# Designing a minibinder for a DsrE family protein

The target is a DsrE family protein from a Chloroflexota bacterium.

Target sequence: MKDSILFLINSQPASPNAARAFESALTLRADGHPITLFLLQDAVLTGLKGEGSQAGMLMGHIQCKGISVYALGEDLAMRGFTQTNLRDGICIADYAQMVDLFETHTRVIGAL

Starting binder sequence: MSIEEKIKKMVEEYLEENDIKGVSEEAVKKVMDILEKIGKKAGGKMSEDEFESIAIILASNILRKANL

Predicted complex (target, then binder):
């Protein structure tokens, strides 16, 4: 049974680290791993509609491949955004839900 | 040292090293609770260095907001 992998991403969308992290997630997903991304700090901006960075453009591909995406609601709200600003299908989460994701995944990678 | 004691030490060192004062007891309790829960659930899923790195980022995120 392949590991389920939780990625904690905190790099802002324009960072090469963000793009590399998303590409790693796609590669591992293609290899059959269940993958979840949890976005926090400036990484929440990657989930906004129309984000034009390389990581933002990868987000549609991420969701199409069945990778679950969460964004920390506190960090979105602090930056002036709500659910209506996020791409459809991205879930706003709190810290309690982040903690639950640690329990439901066998491997955690981060923060990236 | 228990995981709870390690986490308490990390939060105390973070506050001291960054000269953070006036943080509410509620904010510190929130950080302690979150990190304790993560530490209990993360065993074997990440290295100790990765946990410490994540813990510092989360502490920073929660505690610095409390100073605003």

All structures and binding outcomes here are computed, not measured.

## Contacts along the binder's second and third helices

Binder Glu50 forms a salt bridge with target Arg107. Does mutating Glu50 to Trp retain, exceed or fall short of the binding of the parent, the best design so far?

It is predicted to fall short, so the parent stays. Trp50 rests on target Gly110 and Leu112, which probably does not repay the lost charge pair.

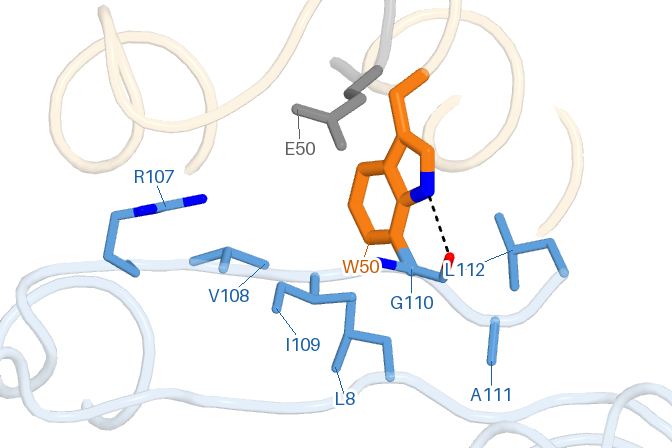
Glu50 to Trp, with the old side chain gray, the new one orange, and target residues including Arg107, Gly110 and Leu112 blue. Only one of the repeated predictions is pictured each time, with dashes for its possible hydrogen bonds; only those that persist from model to model count as bonds in the text.

Binder Ile38, in the second helix, lies against target Val99 and Phe102. Should Ile38 to Ala be carried forward?

No; predicted binding drops sharply, and the binder cannot be placed reliably. This parent may depend on isoleucine's bulk to cover that hydrophobic patch.

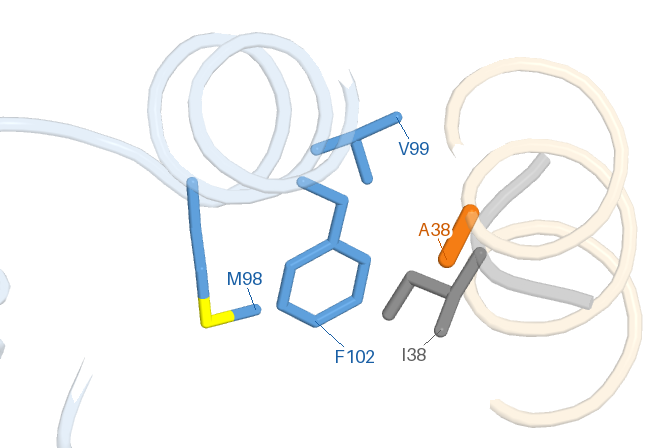
Ile38 to Ala beside target Met98, Val99 and Phe102.

Binder Asn61, in the third helix, touches target Gln41 and hydrogen-bonds to Asp75 and Tyr95. Does Asn61 to Arg tighten or loosen binding?

It loosens predicted binding greatly, leaving no dependable pose. Although arginine could pair with an aspartate, it is probably too long for this site.

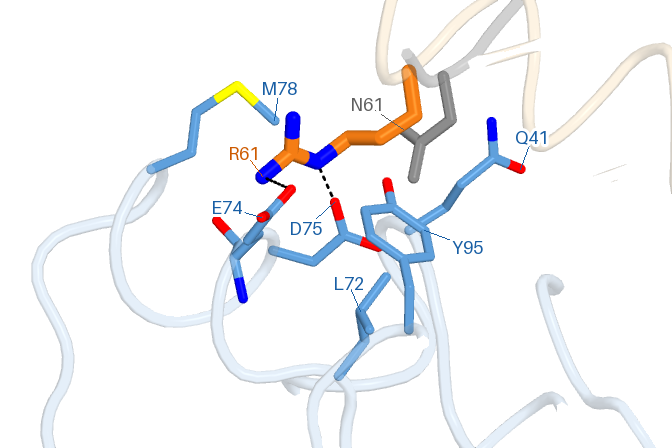
Asn61 to Arg near target Gln41, Asp75 and Tyr95.

## The binder's loop and third helix

Binder Met46, in the loop between these helices, contacts target Phe102 and Val108. Is the binder worse after Met46 to Gln together with Asn61 to Phe at the hydrogen-bonding site?

Yes, it is predicted to be far worse, and its placement is uncertain. Glutamine makes a hydrophobic contact polar, while phenylalanine cannot make asparagine's hydrogen bonds. Either could be responsible.

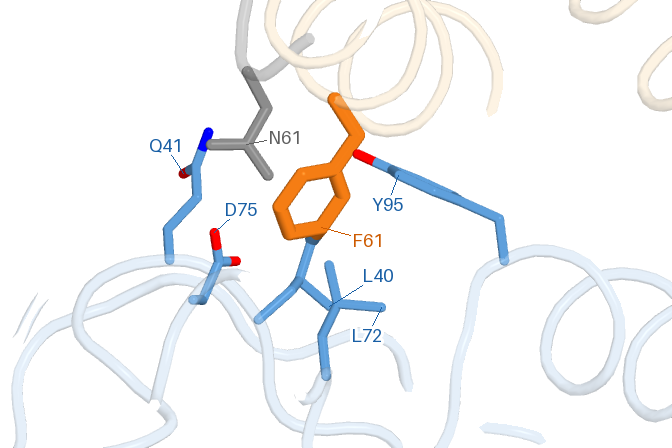
Asn61 to Phe near target Leu40, Gln41, Asp75 and Tyr95.

At the same two positions, is a candidate with Met46 to Leu and Asn61 to Leu worse than the parent?

Yes, computed binding is much weaker, again without a trustworthy pose. Leucine is close to asparagine in size, so lost polarity is a plausible cause, though the loop mutation may contribute.

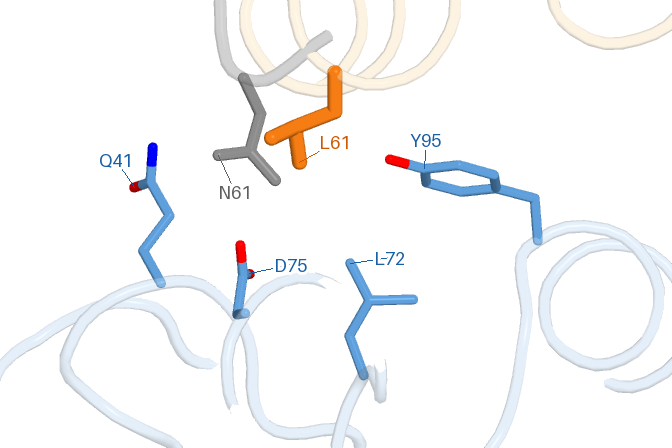
Asn61 to Leu near target Gln41, Leu72, Asp75 and Tyr95.

Binder Lys65 pairs with target Asp75 and touches Met78. Good or bad for binding: Lys65 to Arg, with Met46 to Gln beside target Phe102 and Glu50 to Lys opposite target Arg107?

Very bad, by prediction, and no reliable contacts emerge. Lys50 would face another positive charge, but that likely repulsion cannot be separated from the other mutations' effects.

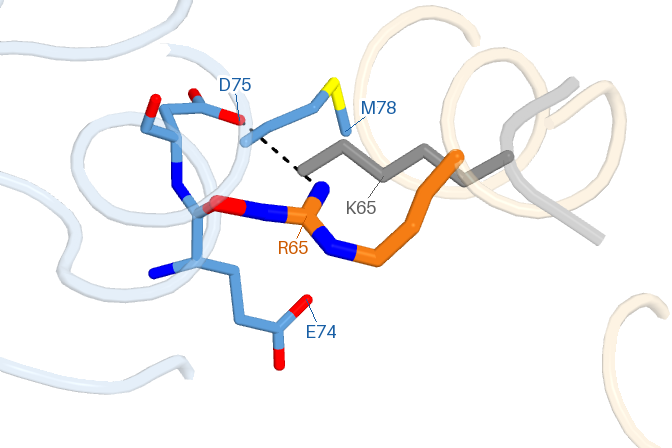
Lys65 to Arg beside target Glu74, Asp75 and Met78.

Binder Ile54, in the third helix, meets the target's strands at Leu8 and Gly110. Does Ile54 to Val retain, exceed or fall short of the parent's binding?

It roughly retains the predicted binding, and the parent stays. Val54 touches target Leu8 and Phe102, while binder Ile57 picks up target Gly110 and binder Lys41 loses its salt bridge. These shifts may offset one another.

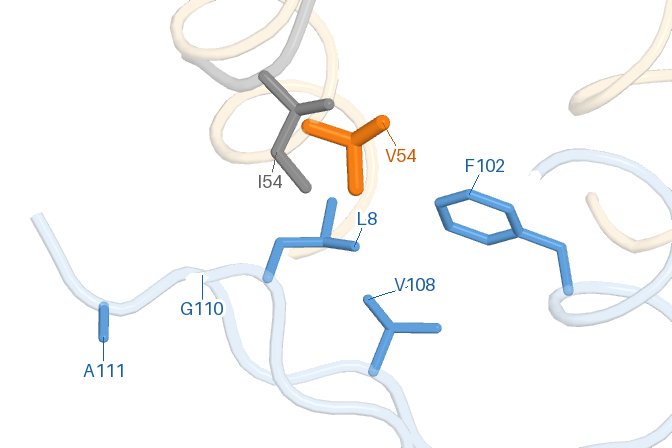
Ile54 to Val among target Leu8, Phe102 and Gly110.

Should Asn61 to His, which puts another polar side chain beside target Asp75 and Tyr95, be carried forward?

No; it is expected to weaken binding, and the pose is unresolved. The ring probably cannot reproduce the amide's hydrogen-bond geometry.

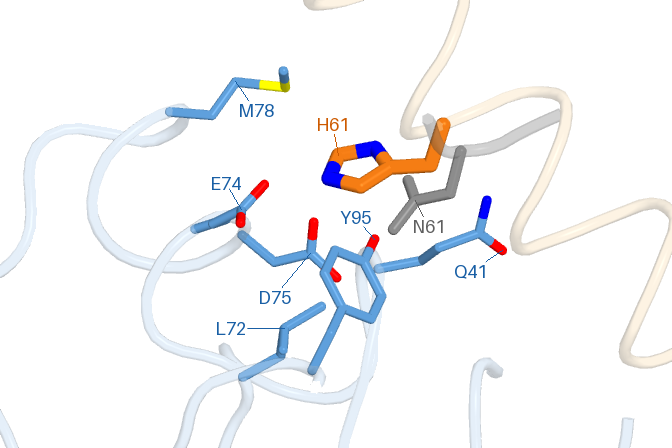
Asn61 to His near target Gln41, Asp75 and Tyr95.

In the binder's loop, Lys45 hydrogen-bonds to the backbone of target Phe102, Glu103 and His105, and its own backbone bonds to target Arg107 and Val108. Binder Glu36, in the second helix, has no lasting target contact. Do Glu36 to Ile and Lys45 to Arg together tighten or loosen binding?

They tighten predicted binding, and this candidate becomes the parent. Arg45 keeps the bonds to target Phe102, Glu103 and His105 but loses the others, and Ile36 makes no steady contact. The contacts do not readily explain the gain.

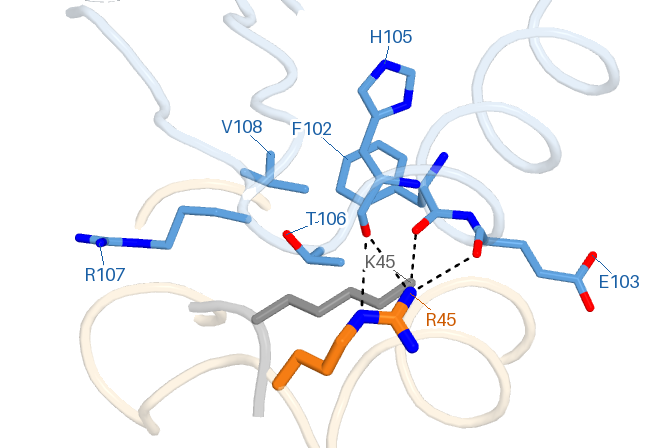
Lys45 to Arg beside target Phe102, Glu103, His105 and Thr106.

## Around target Asp75 and Tyr95

In this parent, Asn61 touches target Leu40 and Gln41 and still bonds to Asp75 and Tyr95. Is this binder worse after Asn61 to His?

Yes, modelled binding is far worse, with no settled pose. As before, the site seems to need asparagine's shape as well as its polarity.

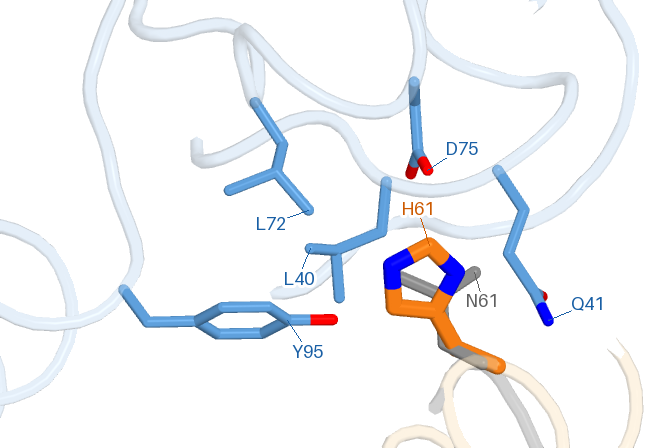
Asn61 to His near target Leu40, Gln41, Asp75 and Tyr95.

Binder Ile34, in the second helix, leans on target Tyr95, while binder Lys65 now pairs with target Glu74 and Asp75. Is a candidate with Ile34 to Met and Lys65 to Gln worse than the parent?

Yes, it is predicted to be worse. Met34 still reaches target Tyr95, but Gln65 replaces the salt bridges with a hydrogen bond to target Asp75, and binder Glu50 loses its charge pair. The missing positive charge is a likely cause, though neither mutation is tested alone.

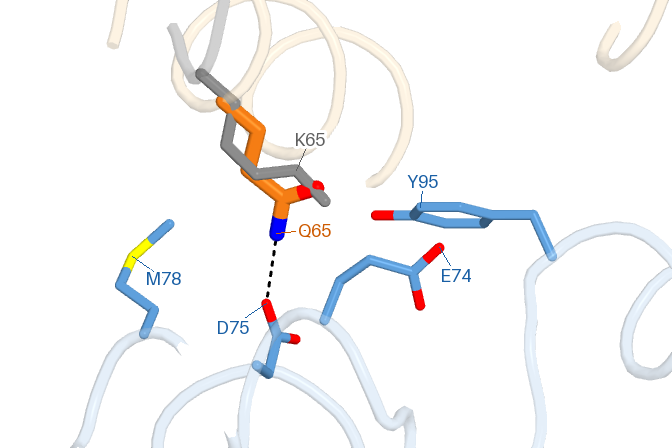
Lys65 to Gln near target Glu74, Asp75 and Met78, with the old binder laid onto the new pose.

Binder Ile62 contacts target Tyr95, and binder Ile54 now contacts target Leu8, Phe102 and Val108. Good or bad for binding: Ile54 to Val with Ile62 to Val?

Bad, as computed. Val62 still touches target Tyr95, while Val54 loses target Val108. Since Val54 alone is neutral in the earlier parent, thinner packing at position 62 may be the cost.

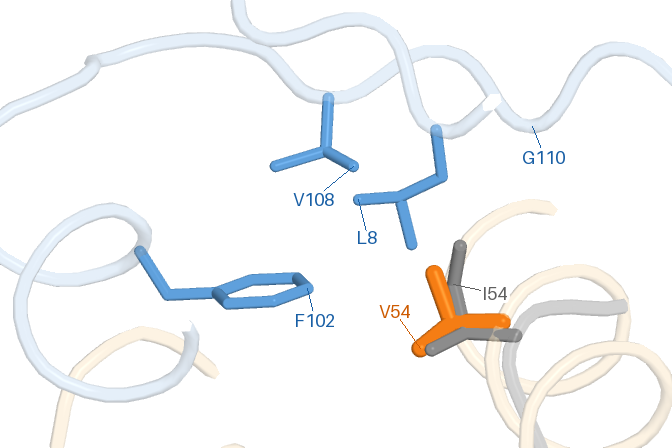
Ile54 to Val among target Leu8, Phe102 and Val108.

## Around target Phe102 and the neighboring strands

Binder Arg45 bonds to the target backbone and touches target Thr106. Does reverting Arg45 to Lys retain, exceed or fall short of the parent's binding?

It retains about the same predicted binding, and Arg45 stays. Lysine bonds to the same backbone groups, and the bond to target Val108 returns. Either residue seems to serve, which hints that Ile36 contributes to the earlier gain.

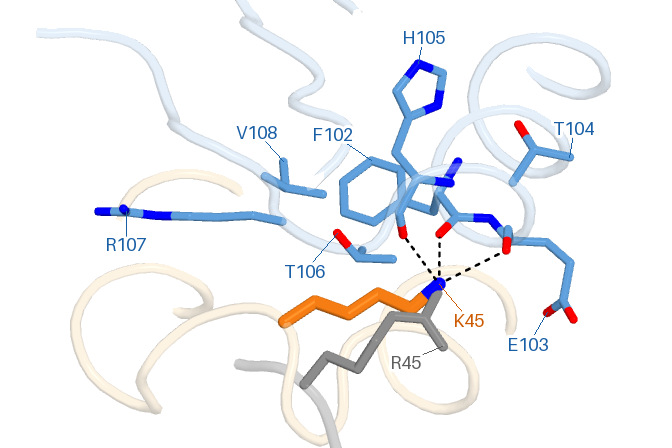
Arg45 to Lys beside target Phe102, Glu103, His105 and Val108.

Should Ile54 to Ala, which further shortens the side chain facing target Leu8, Phe102 and Val108, be carried forward?

Yes; it is predicted to boost binding and joins the parent. Ala54 keeps only target Phe102, but binder Met46 regains target Val108 and binder Lys65 adds a hydrogen bond to target Tyr95. Alanine may be small enough to let the helix settle in a way valine does not.

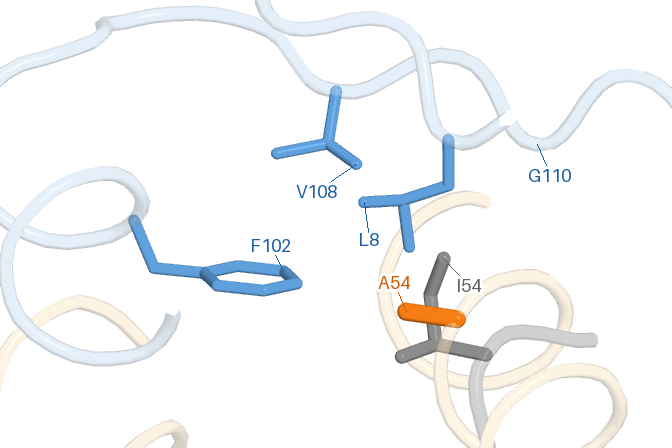
Ile54 to Ala among target Leu8, Phe102 and Val108.

Binder Ile38 covers target Val99 and Phe102. In the binder's third helix, Ile57 meets target Leu8, Gly110 and Leu112, while the binder's Leu63 has no steady target partner. Do Ile38 to Ala, Ile57 to Val and Leu63 to Phe together tighten or loosen binding?

They tighten predicted binding greatly, giving a new parent. Val57 keeps the old contacts, adds target Ala111 and hydrogen-bonds through its backbone to target Asn10. Ala38 retains target Phe102, and Phe63 makes no lasting target contact. Ala38, damaging alone in the starting binder, may be accommodated by repacking around the other substitutions, but no single mutation can take the credit.

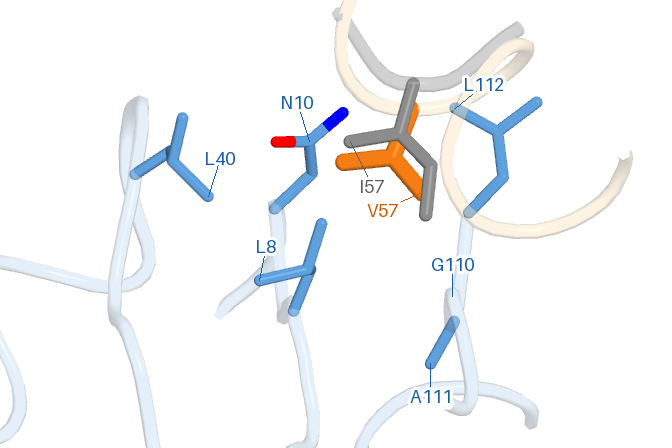
Ile57 to Val near target Leu8, Asn10, Ala111 and Leu112.

Binder Met46 now spans target Phe102 and His105 through Val108, while binder Glu12, in the first helix, has no steady target contact. Is the binder worse after Glu12 to Lys and Met46 to Leu?

Yes, it is expected to bind worse, so the parent stays. Leu46 loses target His105 and Thr106, and binder Arg45 loses its bond to target His105. Branched leucine may fit less well than flexible methionine, though Lys12, still off the interface, could act indirectly.

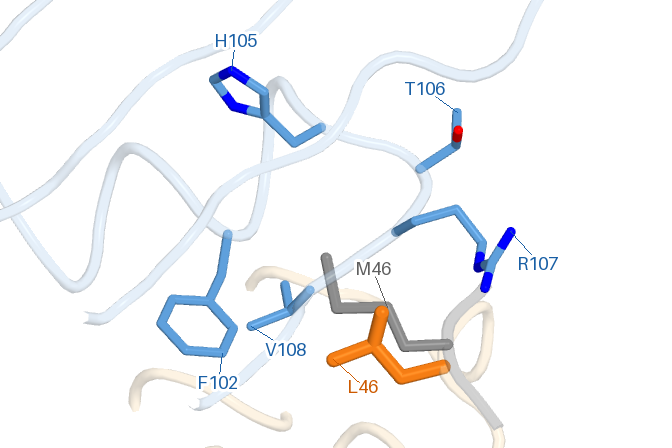
Met46 to Leu beside target Phe102, His105, Thr106 and Val108.

## The whole interface

The best design overall carries Glu36 to Ile, Ile38 to Ala, Lys45 to Arg, Ile54 to Ala, Ile57 to Val and Leu63 to Phe. It is predicted to bind far better than the starting binder, with a confidently modelled interface.

Final binder sequence: MSIEEKIKKMVEEYLEENDIKGVSEEAVKKVMDILIKAGKKAGGRMSEDEFESAAIVLASNIFRKANL

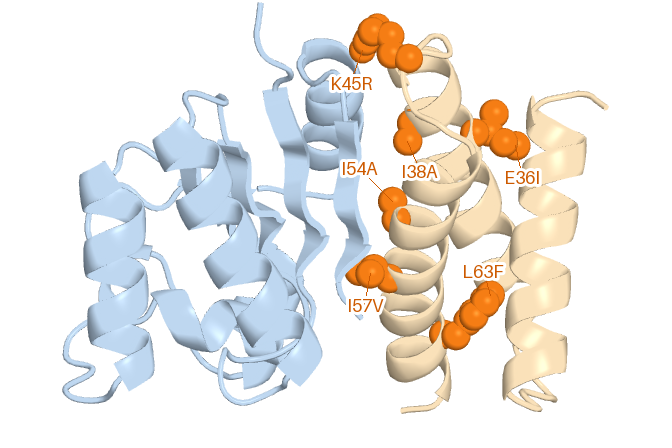
The final complex, with the target pale blue, the binder pale orange and side chains that differ from the start as orange spheres.

The predictions favor a binder with Asn61 bonding to target Asp75 and Tyr95, Lys65 facing target Glu74 and Asp75, and Glu50 opposite target Arg107. In the binder's loop, they favor arginine or lysine at 45 to grip the target backbone, and methionine at 46 beside target Phe102. Binder Ile34 and Ile62 supply hydrophobic bulk against target Tyr95, while compact Ala54 and Val57 suit the target's strands.

They argue against replacing binder Asn61, giving up the salt bridges, or shrinking binder position 38 without the accompanying mutations. The preferences at binder positions 34, 46, 57, 62 and 65 are less certain, because those are only ever changed in combination.